# Designing a minibinder against the aspartate carbamoyltransferase regulatory chain

An exposed β-strand edge beside a helix poses a mixed chemical problem. The strand's backbone needs hydrogen-bond partners once water is displaced, the hydrophobic side chains next to it need a matching surface, and charged residues line the rim. Here that site belonged to the aspartate carbamoyltransferase regulatory chain from TACK group archaea, and the binder was a 94-residue miniprotein.

Target sequence: MNEDTMLVQRIANGTVVDHIPAGRALSVLRLLGEPQKRGVRVAIVMNVKSSKMGVKDLVKVEGLEIEEQTAQRLALIAPQATINIIREYEVVQKTKAVPPEVVYALLKCVSSSCITNKEREPLVTTFYRRSHKPLVYSCRYCGRDIDENEISEQLIGVSL

Starting binder: RRRLFFGYRFRDPDSGDELYIAILRDEEDEEDFQLVVVAWANSEDSFLFFLDLLAEFLYYLEKVMGRSPEELDEALRAIAKDHDLELEEIYEER

All structures were predicted, and every change in binding reflects a computed assessment of the interface rather than a measurement.

In the starting model, the binder's third strand paired with the target strand around V42 to M46, while its first helix lay against target L26, L29 and R30. Each variant was built on the best design so far, called the reference, and compared with it. Mutations always refer to the binder.

## 1. A39F+F47Y

Binder A39, in strand 3, made only a backbone hydrogen bond with target V42. F47, in helix 1, rested against target L29, E34, P35 and V42. The double substitution was predicted to enhance affinity greatly, and it became the reference.

F39 kept the backbone bond and added packing against target V42. Y47 hydrogen-bonded to the backbone of target L29 and contacted target G33, V40 and V42. The rings probably filled the space between the target's strand and helix better, though their contributions could not be separated.

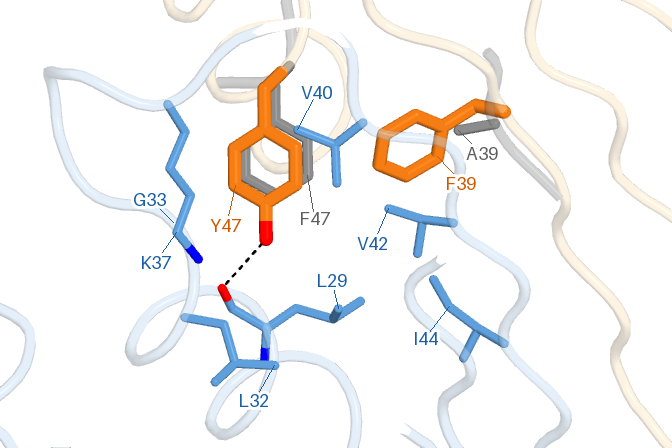
F47Y and A39F near target L29, G33, V40 and V42, with old side chains gray, new ones orange and target residues blue. In every panel, a dashed line is a polar contact in that particular model; only those that persist from model to model count as bonds in the text.

## 2. D32G+F39N+L48K

Binder D32 formed a salt bridge with target K49, F39 gripped target V42, and L48 in helix 1 had no lasting contact. The computed verdict was strongly detrimental.

The binder shifted. G32 lost the salt bridge, and N39 gave up target V42, only grazing target G39 and V40. A new salt bridge from K48 to target E34 apparently could not make up for the weakened strand pairing.

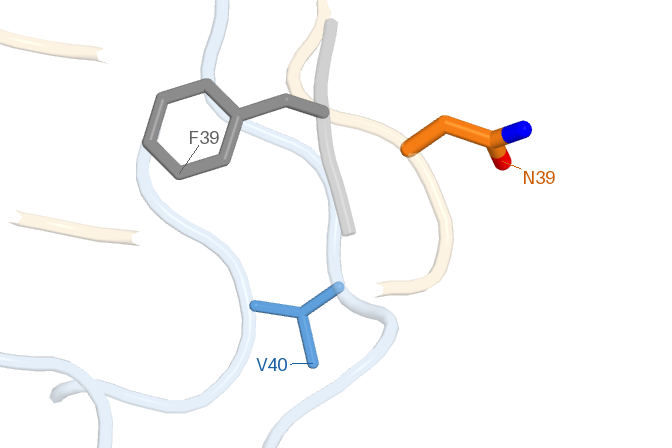
F39N near target V40, with the old binder laid onto the new pose.

## 3. L24Y+E44D+L58E

Binder L24, in strand 2, brushed target E3 and L7. In helix 1, E44 touched target E34 and P35, and L58 touched target M46. Set against the reference, this variant was a weaker predicted binder.

Y24 hardly reached target T5, D44 moved to target Q36 and K37, and E58 lay against target L26. Placing a carboxylate on a hydrophobic patch was one plausible cost.

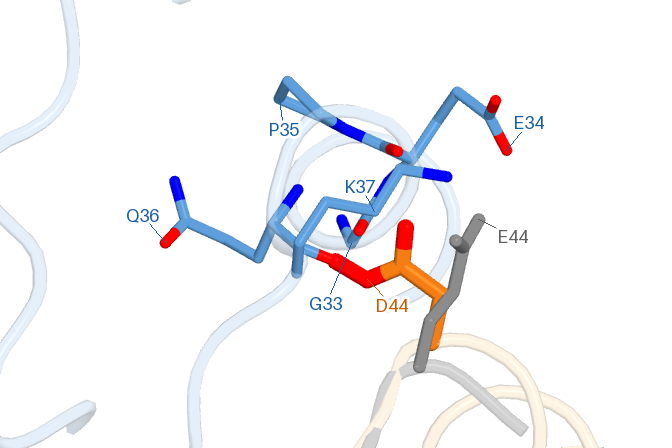
E44D beside target E34, P35, Q36 and K37.

## 4. L24N+L35V+V38Y

Binder L24 was peripheral, while in strand 3, L35 paired with and packed against target M46, and V38 touched target A43. The substitutions were neutral for predicted affinity, so the reference stayed.

N24 made no stable contact, and V35 and Y38 kept their predecessors' partners, suggesting some freedom in side-chain size. Binder Y47 lost its hydrogen bond to target L29, so that bond appeared dispensable here.

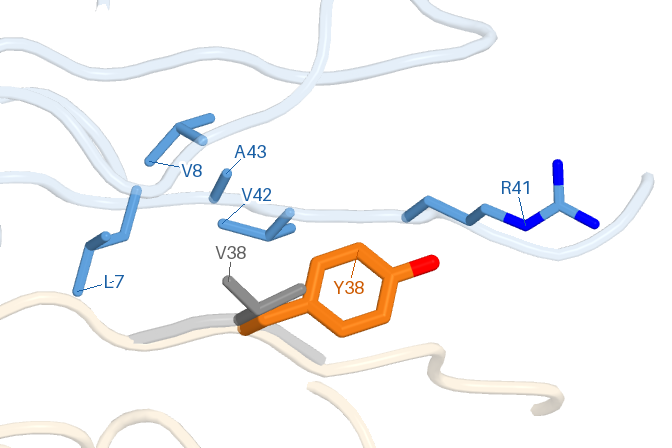
V38Y near target L7, R41 and A43.

## 5. R2P+R3M+W40L

In binder strand 1, R2 sat near the like charge of target K49 and R3 had no steady partner. W40, in strand 3, lay against target R41. The modelled effect was inconsequential.

Neither P2 nor M3 engaged the target, while L40 touched target G39 and R41. Leucine seemed an adequate stand-in for the large ring, and removing the possible repulsion brought no evident gain.

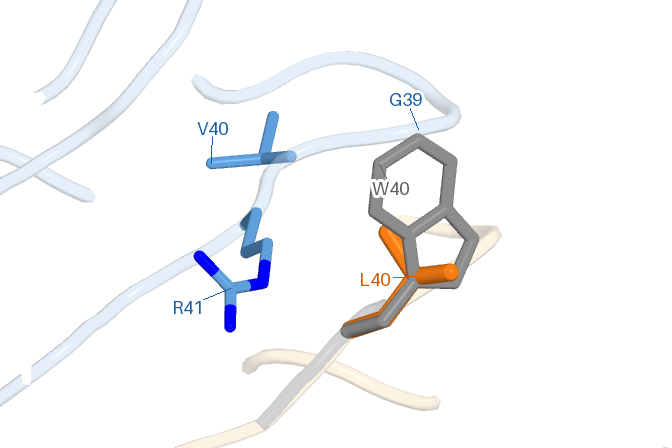
W40L beside target G39, V40 and R41.

## 6. L35Y+V36I+A55F

Binder L35 and V36 contacted target M46 and L7, respectively, and A55 in helix 1 just reached target L26 and R30. This variant was predicted to bind more weakly than the reference.

Y35 added target N47 and F55 settled against target L26 and R30, but I36 made only glancing contacts. Binder L51 also lost target L26, and binder Q34 lost target V48. The added bulk may have disturbed the existing fit.

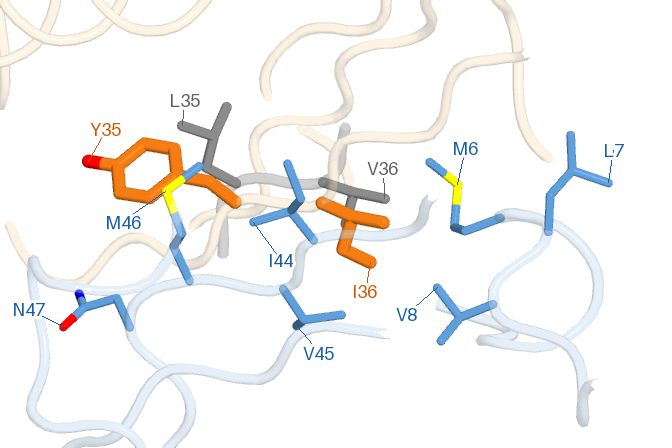
L35Y and V36I near target L7, V45, M46 and N47.

## 7. Q34M+L35V

Binder Q34, in strand 3, touched target V45 and V48, and its neighbor L35 held target M46. The pair of substitutions left predicted affinity about the same.

M34 contacted target L7 and V45, and V35 preserved both the backbone bond and the packing with target M46. Backbone pairing probably mattered more along this stretch than the exact side chains.

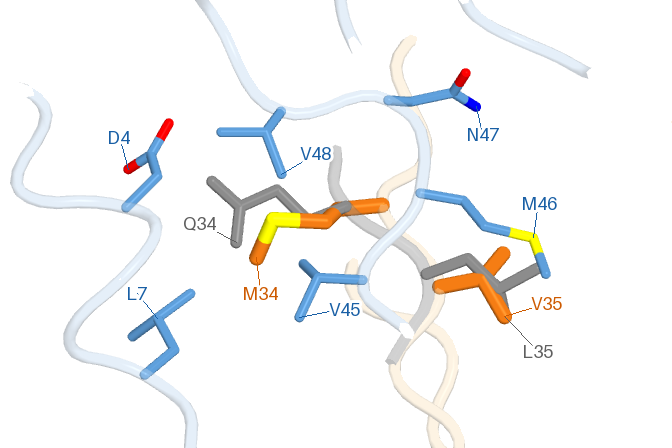
Q34M and L35V near target L7, V45, M46 and V48.

## 8. A41I+L51N+A55S

Binder A41, at the end of strand 3, paired with the backbone of target G39 and V40. In helix 1, L51 covered target L26, L29 and R30, and A55 skimmed that same helix. The computed result was severely detrimental.

The pose changed, and I41 only brushed target Q36 and G39. N51 hydrogen-bonded to the backbone of the target's terminal L160, with S55 loosely beside target V158 and S159. Crowding at the strand's end, loss of a hydrophobic anchor, or both could have been responsible.

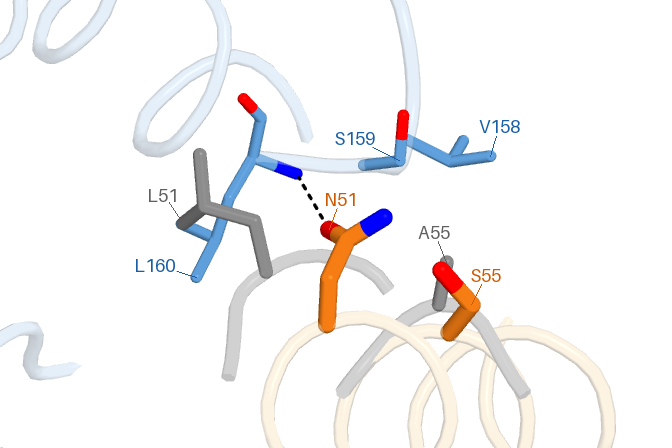
L51N and A55S near target V158, S159 and L160, with the old binder laid onto the new pose.

## 9. F39R+L58M

Binder F39 sat against target V42, and L58 against target M46. Next to the reference, this variant was a far weaker predicted binder.

R39 retained the backbone bond, but neither it nor binder Y47 packed against target V42 any longer. M58 had no steady contact. Strand pairing apparently was not enough without hydrophobic cover.

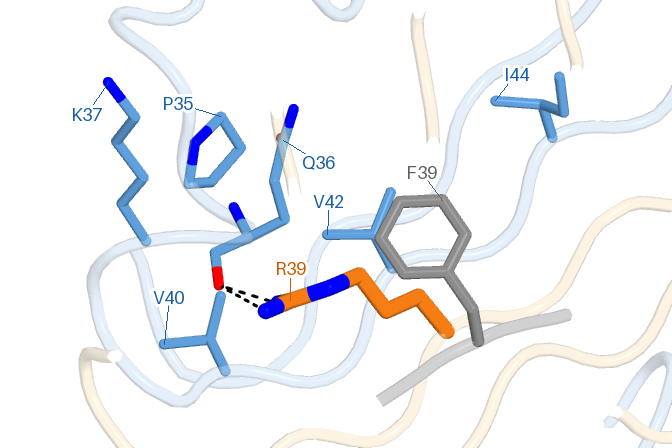
F39R near target P35, V40, V42 and I44.

## 10. R2K+F33M+F39L

Binder R2 lay near target K49, F33 in strand 3 made a backbone hydrogen bond to target N47, and F39 covered target V42. These substitutions reduced predicted affinity.

K2 had no stable partner, and M33 kept the bond. L39 stayed paired with target V42 but lost the packing, hinting that this position needed the ring's shape as well as its hydrophobicity.

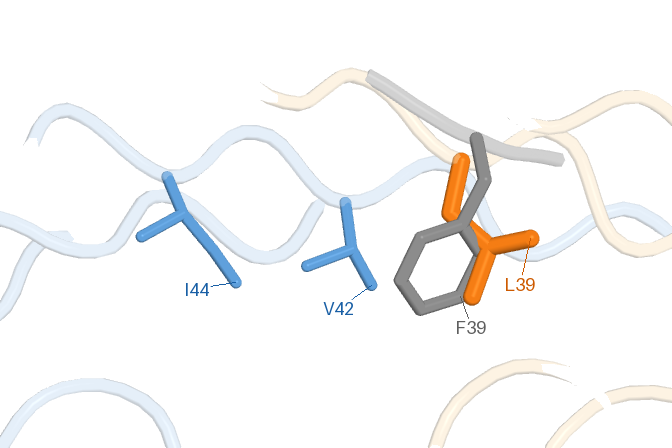
F39L beside target V42 and I44.

## 11. L35F+E44K

Binder L35 held target M46, and E44 lay against target E34 and P35. The predicted verdict was inconsequential.

F35 kept the leucine's contacts, and K44 formed a salt bridge with target E34. Water may have screened that attraction, or losses elsewhere may have offset it: binder Q34 left target V48, and binder Y47 lost its bond to target L29.

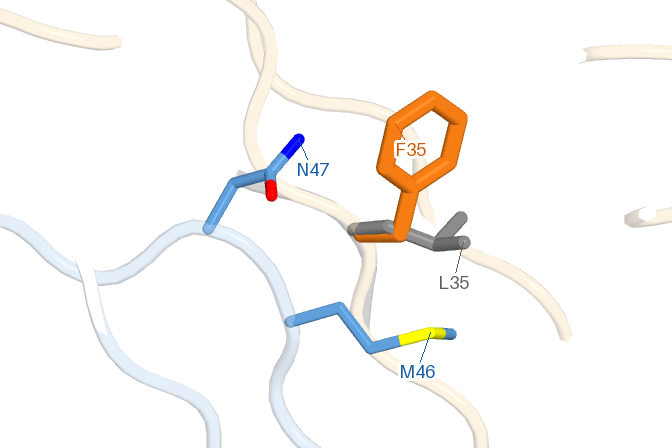
L35F beside target M46 and N47.

## 12. F33P+L35M+L58W

Binder F33 bonded through its backbone to target N47, while L35 and L58 both touched target M46. The variant was modelled as a weaker binder than the reference.

P33 and M35 kept those contacts, and W58 spanned target L26 and M46. However, binder V37 lost its packing against target I44, and the salt bridge to target K49 passed from binder D32 to D29. Proline in the strand or the bulky tryptophan may have strained the fit.

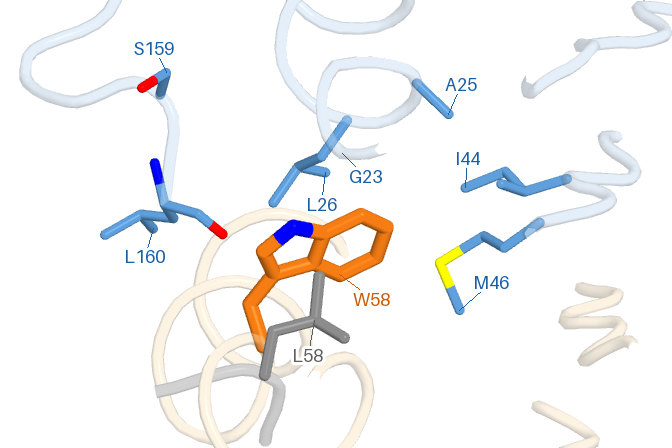
L58W near target L26, I44 and M46.

## 13. R3Y+V37A+A55K

Binder R3 had no lasting contact, V37 in strand 3 paired with and packed against target I44, and A55 grazed target L26 and R30. The substitutions enhanced predicted affinity, and this variant became the reference.

Y3 stayed off the interface, and A37 kept the valine's contacts. K55 and binder L58 now packed against target L26, while binder L51 let go of it. A smaller residue at 37 and a longer one at 55 may have seated the helix better, but neither was tested alone.

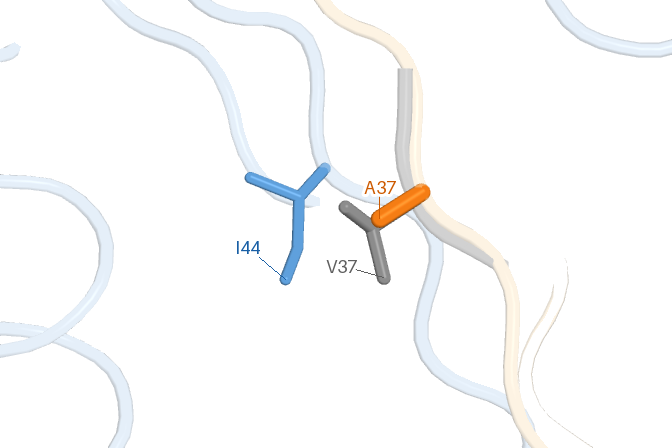
V37A beside target I44.

## 14. R2L+L24P

Neither binder R2 nor L24 had a steady target contact in the new reference. The computed effect was detrimental.

L2 remained unengaged and P24 gained contact with target L7, so the contacts did not explain the result. Proline lacks a backbone NH and may have destabilized strand 2.

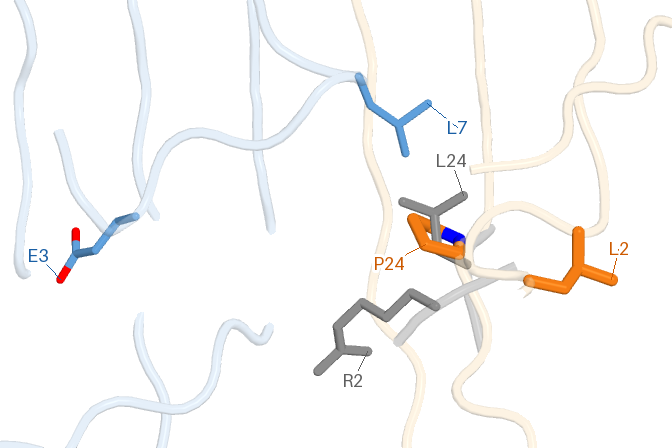
L24P and R2L, shown with target E3 and L7.

## 15. F39I+D52V+L58M

Binder F39 covered target V42, D52 in helix 1 formed a salt bridge with target R30, and L58 touched target L26 and M46. Compared with the reference, this variant was expected to bind far more weakly.

I39 kept only the backbone bond, and V52 traded the salt bridge for contact with target L160. M58 retained the leucine's partners. Losing the ring and the salt bridge was the likelier cause, and packing by binder Y47 and L51 thinned as well.

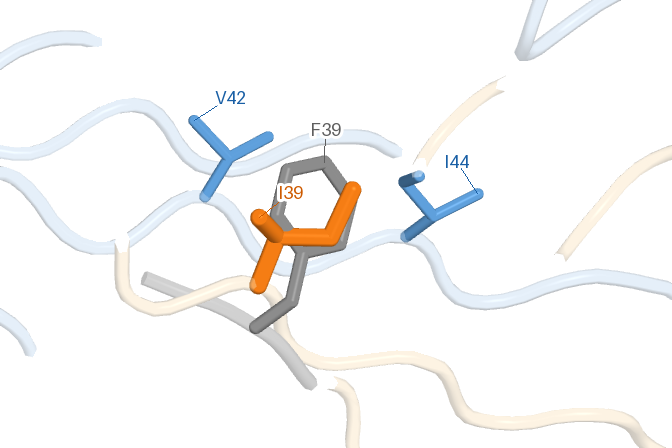
F39I beside target V42 and I44.

## 16. Q34M+K55D

Binder Q34 touched target V45, and K55 lay against target L26. The substitutions were neutral with respect to predicted affinity and were not carried forward.

M34 added target V48. D55 kept target L26 and formed a salt bridge with target R30. Tolerance of this charge reversal suggested that lysine's positive charge was not behind the gain in variant 13.

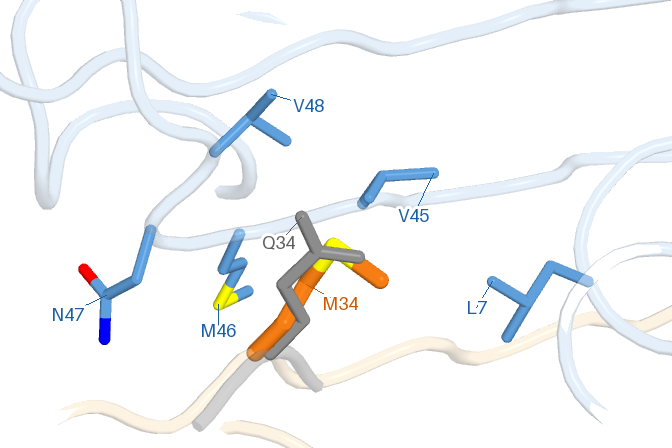
Q34M near target L7, V45 and V48.

## The final design and what this target wants

Variant 13 was the best overall, carrying R3Y+V37A+A39F+F47Y+A55K relative to the start. It was predicted to bind far better than the starting design, with a confidently modelled interface.

Final binder: RRYLFFGYRFRDPDSGDELYIAILRDEEDEEDFQLVAVFWANSEDSYLFFLDLLKEFLYYLEKVMGRSPEELDEALRAIAKDHDLELEEIYEER

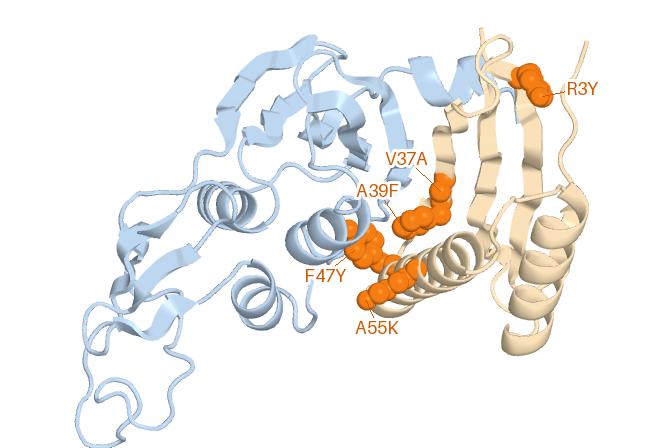
The final complex, with the target pale blue, the binder pale orange and side chains that differ from the start as orange spheres.

The predictions favor a binder strand whose positions 35, 37, 39 and 41 pair with the backbone of target M46, I44, V42 and V40. They also favor aromatic cover over target V42, supplied by binder F39 and Y47. Every variant that replaced F39, whether with asparagine, arginine, leucine or isoleucine, lost that residue's packing and fared worse, although each carried other mutations. Alanine suited binder positions 37 and 41.

On the binder helix, the predictions favor leucine at 51 against the target helix, an acid at 52 facing target R30, and leucine at 58 across target L26 and M46. Lysine and aspartate both served at 55. These preferences are also inferred from combined mutations.

There was room to vary binder positions 34, 35, 38, 40 and 44, but no variant with a new salt bridge improved predicted binding. The changes to avoid appear to be polar or charged residues at the hydrophobic anchors 39, 51 and 58, proline in strands 2 or 3, and added bulk at 41, 55 or 58 that could crowd the fit, such as isoleucine at the strand's end or aromatic rings on that part of the helix.